The target was an HTH cro/C1-type domain-containing protein from Pseudomonadota.

Target sequence: MDKRYATLTLPQQLELRKKAISDVLANPQWSLAQAVRHLKKTMHLTTAELAQLAGISFRTLQDIEREKSEGTVQTMNRVFGVLGLKLGVVRVSHDDEFRAVSAPESAHEA

Starting minibinder: SYERFLRELKEVIEKIAKQFGISEERAKEIYEKFAKKYPGDPYILKLLKQVAADPNAKEDFLALQ

Predicted structure:
């Protein structure tokens, strides 16, 4: 864990997570790489910490960030699961009406 | 897996409860609340593990509830 980020309180860490969630949902045009870079910056997470939280290898996450790999739907769901989000199916409309990302909860609503 | 999440959640909350003098009955209630509020959430486990690693984090723990 980065020493600078160790000084944040748990309420502060939750607030940064809420901001990261809001930003991802507001930017459905982002690639996975763009979303990963943003959530790391916003939540003060290292690549290693995000990979561990997402349950993927450091190499897999690093390749995604560097755009050397496109990432699978499963990998995308694991990364967005750190924000409590998952991918879902939405109706196609204007960019400002659709979000490509859903909450990471179990999908029993269908 | 969700079963692993529930096991880890129970373990960390039991550790926190022992650390802060919270009864077993109250610890079970807290576990059930977190399991319902944050199903399968690895970030919440991370935060709870930070609480368990810091004997002065009782107030931070209360803020998570």
């Amino acid at each position: 864990m980065d020493k600078r980020y160790a000084t944040l309180t748990l309420p502060q860490q939750l607030e940064l997570r809420k901001k990261a969630i809001s930003d991802v949902l507001a930017n459905p045009q982002w690639s996975l790489a763009q979303a990963v870079r943003h959530l790391k910056k916003t939540m003060h997470l290292t690549t290693a910490e995000l990979a561990q939280l997402a349950g993927i290898s450091f190499r897999t996450l690093q390749d995604i960030e560097r755009e050397k790999s496109e990432g699978t739907v499963q990998t995308m769901n694991r990364v967005f699961g750190v924000l409590g989000l998952k991918l879902g199916v939405v109706r196609v409309s204007h960019d400002d009406e659709f979000r490509a990302v859903s909450a990471p909860e179990s999908a029993h609503e269908a | 897996s969700y079963e692993r999440f529930l096991r880890e959640l129970k373990e960390v909350i039991e550790k926190i409860a022992k650390q802060f003098g919270i009864s077993e009955e109250r610890a079970k209630e807290i576990y059930e609340k977190f399991a319902k509020k944050y199903p399968g959430d690895p970030y919440i486990l991370k935060l709870l593990k930070q609480v368990a690693a810091d004997p002065n984090a009782k107030e931070d723990f209360l803020a998570l509830q």

All structures and binding effects described here were predicted by computation, not measured in the laboratory.

The first mutant, Y43E, was expected to reduce affinity sharply against the starting design, the initial reference. Tyr43, on the binder's third helix, had rested against the target's Arg17, Met43 and Val82, and with glutamate no reliable complex emerged. A carboxylate might have paired with the arginine, but was probably a poor substitute for a ring covering nonpolar side chains.

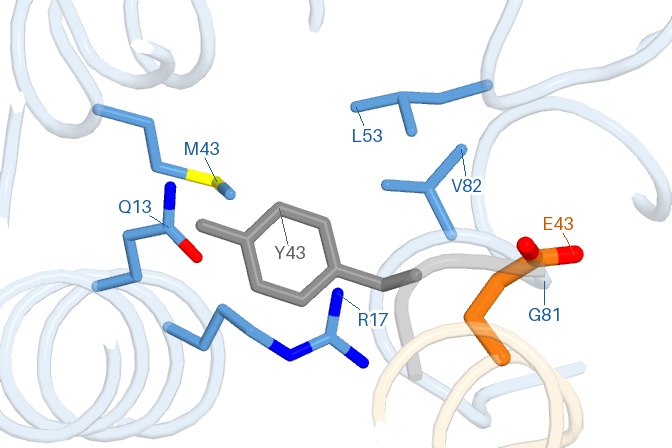
Y43E, with the old side chain gray, the new one orange and target residues blue, including Arg17, Met43 and Val82. Throughout, dashed lines are the polar contacts of just the one model drawn; the text counts only contacts that most of the models share.

P42V, one position earlier, lowered predicted affinity. The binder's Pro42 had touched Leu53, Gly81 and Val82 of the target, whereas the valine mutant could not be placed with confidence. Both residues are nonpolar, so proline's compact shape, or its rigidity at the start of the helix, may have mattered.

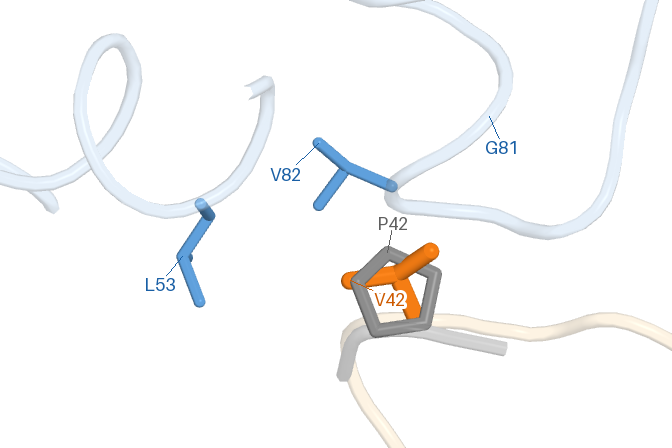
P42V beside target residues Leu53, Gly81 and Val82.

With L47T, affinity was expected to fall steeply. Leu47, on the binder's third helix, had lain against Leu10, Gln13 and Leu14 along a target helix. The mutant's binding mode was uncertain, but a short, polar threonine would plausibly cover those leucines poorly.

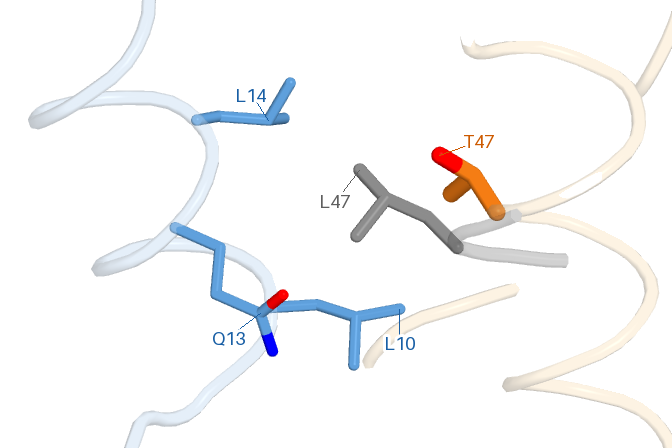
L47T laid onto the reference pose, with target residues Leu10, Gln13 and Leu14.

D41E, in the loop before the third helix, was expected to enhance affinity and became the reference. The binder's Asp41 had formed a salt bridge with target Arg17. Glu41 kept it and also reached the target's Val82 and Leu83, probably thanks to its extra methylene. Elsewhere, binder residues Phe34, Tyr38 and Tyr43 gained contacts with target Leu14, Arg17 and Leu45, respectively. In exchange, the binder's Lys46 lost a hydrogen bond to target Gln13, and its Leu64 left target Leu14.

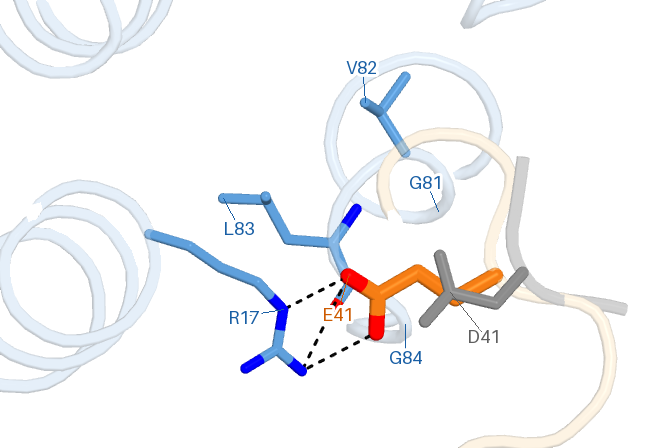
D41E with the target's Arg17 and Gly81 through Gly84.

Q50S, made on this new background, brought a large expected reduction in affinity. Gln50, on the binder's third helix, had hydrogen-bonded to target Gln13. Serine can also form hydrogen bonds but may have been too short to make this one, though there was no dependable structure in which to check.

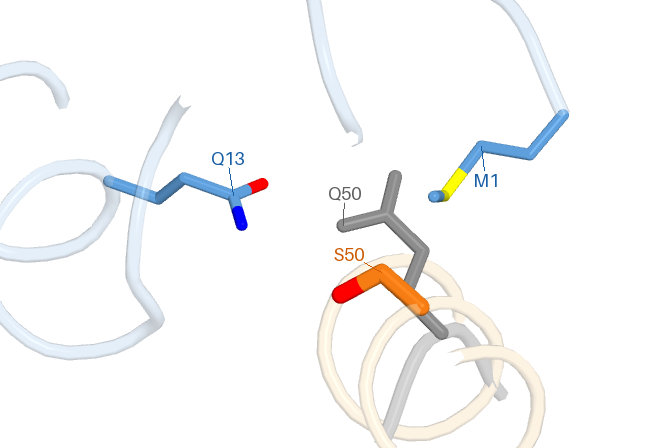
Q50S near target residues Met1 and Gln13.

The double mutant K46I+D60E was predicted to bind far more weakly. In the reference, binder Lys46 had leaned on target Leu45 and Leu53, while Asp60, on the binder's fourth helix, met target Leu10 and Pro11. One change replaced a flexible, charged side chain with a branched one, and the other lengthened an acid. The complex became uncertain, and neither change could be singled out.

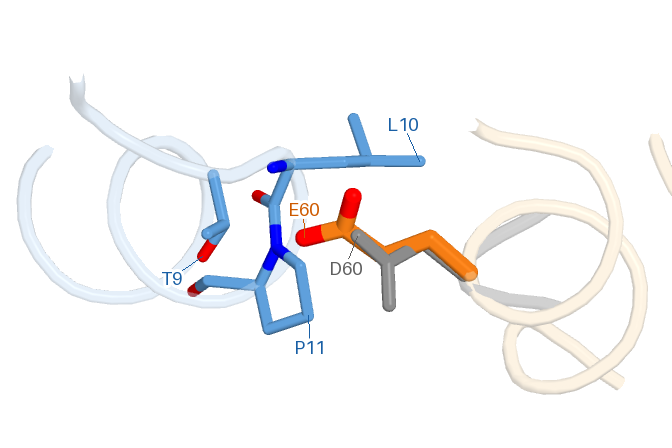
D60E from the double mutant, overlaid on the reference pose with target residues Thr9, Leu10 and Pro11.

P42I+Y43M was expected to reduce affinity greatly. The binder's Pro42 had contacted target Val82, and its Tyr43 had nestled among target Arg17, Met43, Leu45, Val82 and Leu83, with a backbone-to-backbone hydrogen bond to that valine. No convincing arrangement was found for the mutant. Hydrophobicity alone seemed insufficient for this pair of positions, although the two effects were not separated.

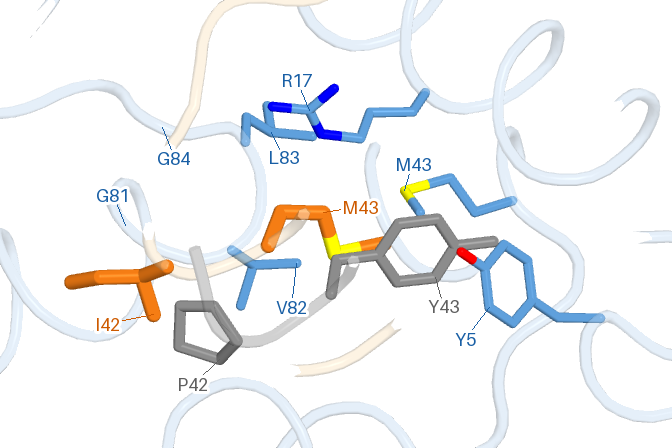
P42I+Y43M among target residues including Arg17, Met43, Val82 and Leu83.

For E41Q, the prediction was a large loss of affinity. Glutamine is about the size of glutamate but neutral, and binder Gln41 held no lasting contact, giving up the salt bridge to target Arg17 and the packing against Val82 and Leu83. The binder's Tyr43 also lost its backbone hydrogen bond and its contacts with target Leu45 and Leu83. A new hydrogen bond from the backbone of binder Pro39 to target Arg17 apparently did not compensate, suggesting that the charge pair helped seat the whole segment.

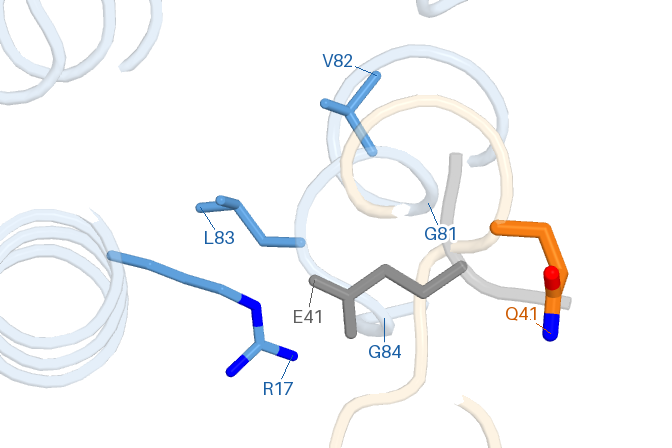
E41Q shown against target Arg17, Val82 and Leu83.

F5W+L64A was expected to enhance affinity substantially, and both changes were carried into the reference. Position 5, on the binder's first helix, had no persistent target contact as either phenylalanine or tryptophan. On its fourth helix, Leu64 had touched target Leu10, and Ala64 touched both Leu10 and Pro11. Binder Lys46 gained a salt bridge to target Glu49, and binder Tyr38 replaced Phe34 against target Leu14. The binder's Asp60 traded target Leu10 for Thr9, while its Glu41 let go of target Val82. The smaller alanine may have let the binder settle differently, but an indirect effect of the tryptophan could not be excluded.

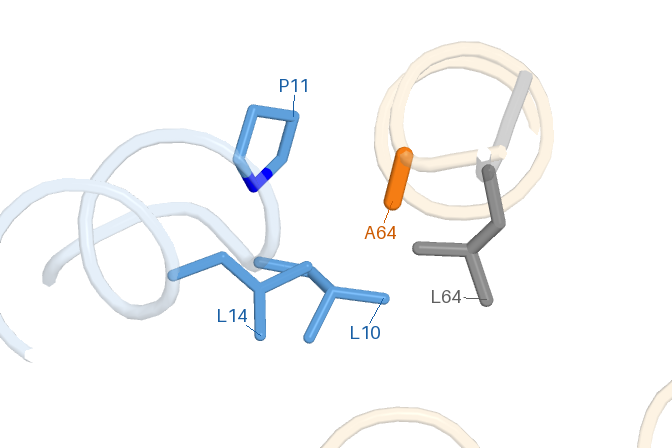
L64A with target residues Leu10, Pro11 and Leu14.

Against that reference, L47A cut predicted affinity severely. Binder Leu47 had still been covering target Leu10, Gln13 and Leu14, and trimming it to a methyl group left no well-defined complex. Like threonine before it, alanine probably lacked the nonpolar bulk to fill this spot.

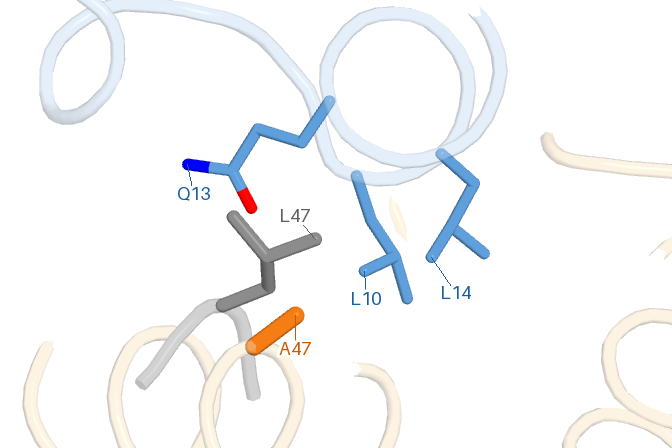
L47A facing the target's Leu10, Gln13 and Leu14.

A steep drop in affinity was expected from E41K. The binder's Glu41 had paired with target Arg17 and lain against Leu83 and Gly84. The lysine mutant had no trustworthy placement, presumably because reversing the charge turned attraction to the arginine into repulsion.

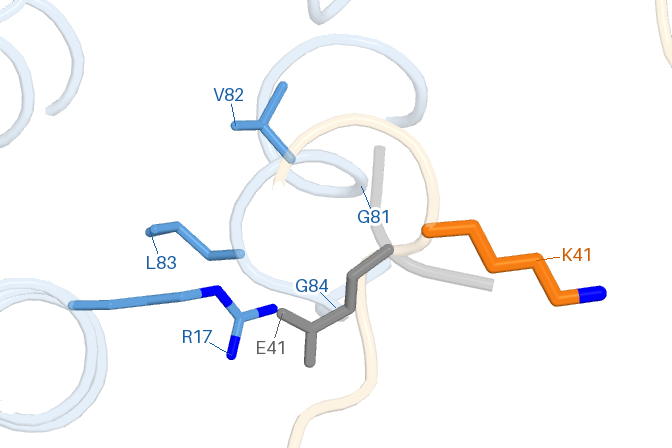
E41K alongside target Arg17, Leu83 and Gly84.

K46I+L47K was expected to reduce affinity markedly, and the binder shifted on the target. Its Lys46 had engaged target Glu49 and Leu53, but Ile46 found no stable partner, and Lys47 kept only target Leu10 from the leucine's patch. Binder Phe34 picked up target Leu10 and Leu14, binder Tyr38 left target Arg17 and hydrogen-bonded to Glu15, and binder Glu41 came away from target Leu83 and Gly84. The lost salt bridge and the new charge on a nonpolar patch could both have contributed.

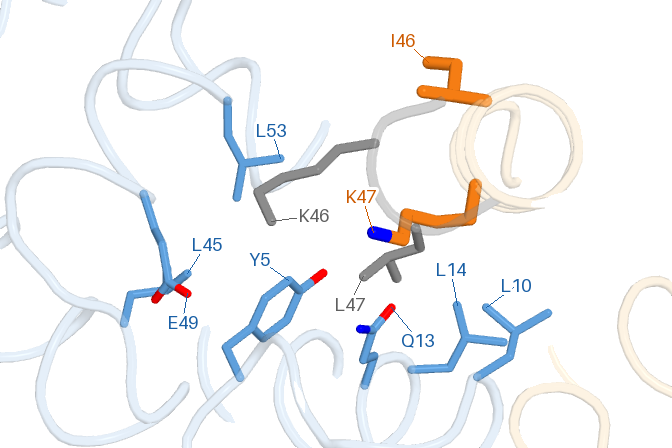
K46I+L47K with target residues including Leu10, Leu14, Glu49 and Leu53.

Two loop changes, G40E+E41D, left predicted affinity far below the reference. Binder Gly40 had only grazed target Gly81, while its neighbour Glu41 held target Arg17, Leu83 and Gly84. The new contacts could not be assigned reliably. Aspartate had already been the less favorable acid at position 41, and losing glycine may also have strained the loop, but their shares were unknown.

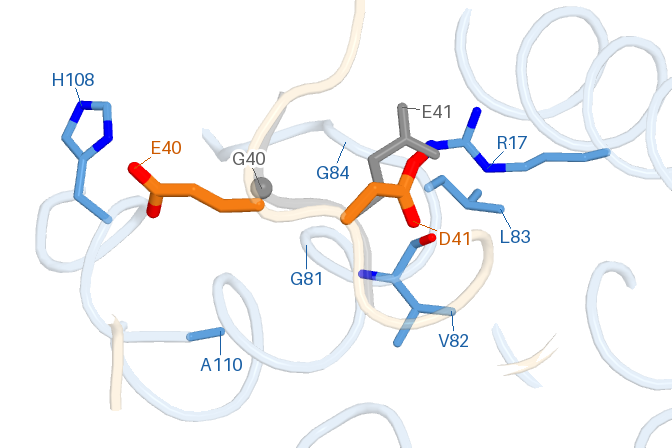
G40E+E41D with target residues including Arg17 and Gly81 through Gly84.

Y43T+A64Q was also expected to reduce affinity by a wide margin. It removed the binder's aromatic ring from the target surface around Met43 and Val82, and put a longer, polar side chain where binder Ala64 had met target Leu10 and Pro11. No clear binding mode remained. Loss of the ring would fit the earlier Tyr43 mutants, though the glutamine may have added to the cost.

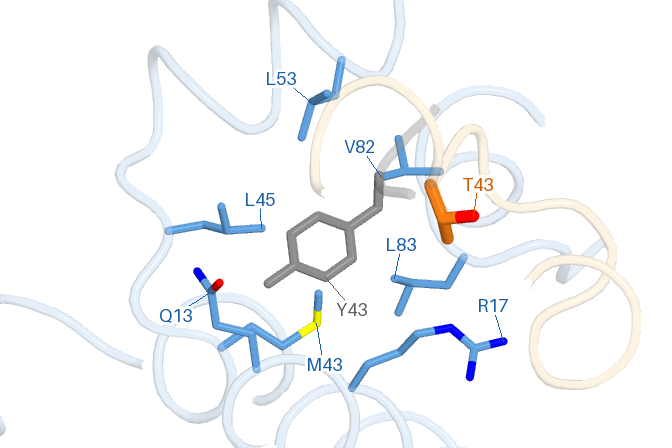
Y43T superimposed on the reference pose, with target residues including Arg17, Met43, Leu45 and Val82.

With E41G, computed affinity fell heavily and the binder's position became uncertain. Glycine had no side chain to offer target Arg17 or to take over the glutamate's packing on Leu83 and Gly84, and it may have loosened the loop as well.

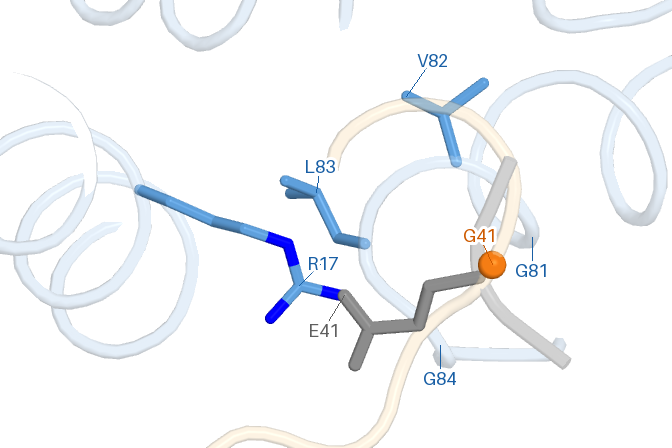
E41G next to the target's Arg17, Leu83 and Gly84.

P42L was expected to reduce affinity strongly. Binder Pro42 had sat against target Val82, and the leucine mutant gave no credible complex. That modest contact hardly explained so large an effect, so, as with valine, proline's influence on the backbone may have been what was missed.

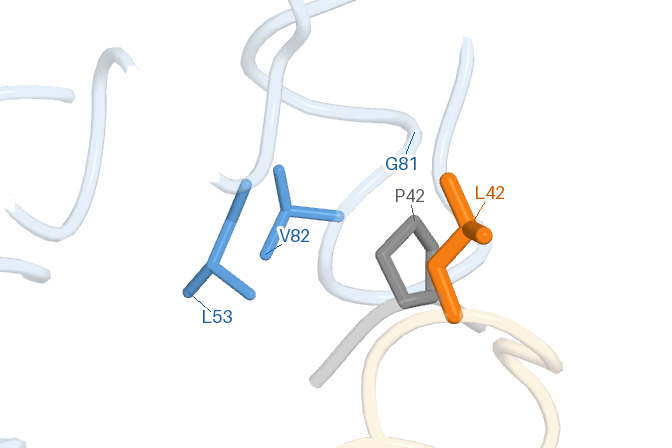
P42L laid onto the reference pose, with target residues Leu53, Gly81 and Val82.

The best design was F5W+D41E+L64A, which had a confidently modelled interface and was expected to bind much more tightly than the starting minibinder.

Final sequence: SYERWLRELKEVIEKIAKQFGISEERAKEIYEKFAKKYPGEPYILKLLKQVAADPNAKEDFLAAQ

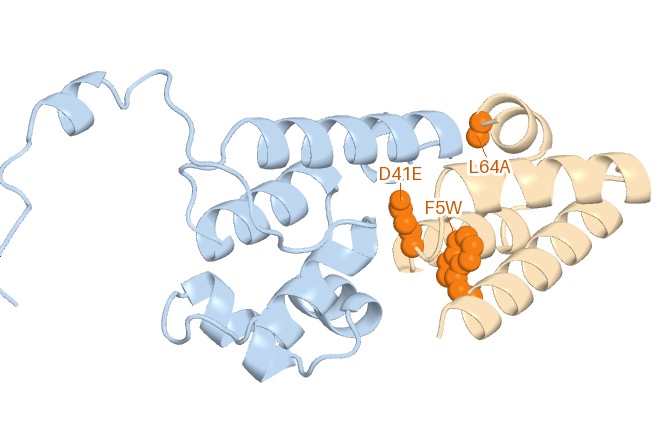
The whole final complex, with the target pale blue, the binder pale orange and the side chains of F5W+D41E+L64A as orange spheres.

Taken together, the predictions favored an interface carried by the binder's third helix and the loop before it. Position 41 did best with glutamate, which offered both a charge for target Arg17 and the reach to touch Leu83. Proline was preferred at 42, and tyrosine at 43 against the target's Arg17, Met43, Leu45, Val82 and Leu83. Further along, the models favored leucine at 47 for target Leu10 and Leu14, and glutamine at 50 for a hydrogen bond to target Gln13. Support for binder Lys46 opposite target Glu49, and for binder Asp60 and a small Ala64 near target Thr9 to Pro11, came only from paired changes, as did that for binder Trp5 outside the interface.

The predictions argued against neutralizing, reversing or shortening the binder's acid at 41, replacing its proline with a branched nonpolar residue, removing the ring at 43, making 47 small or polar, and shortening 50.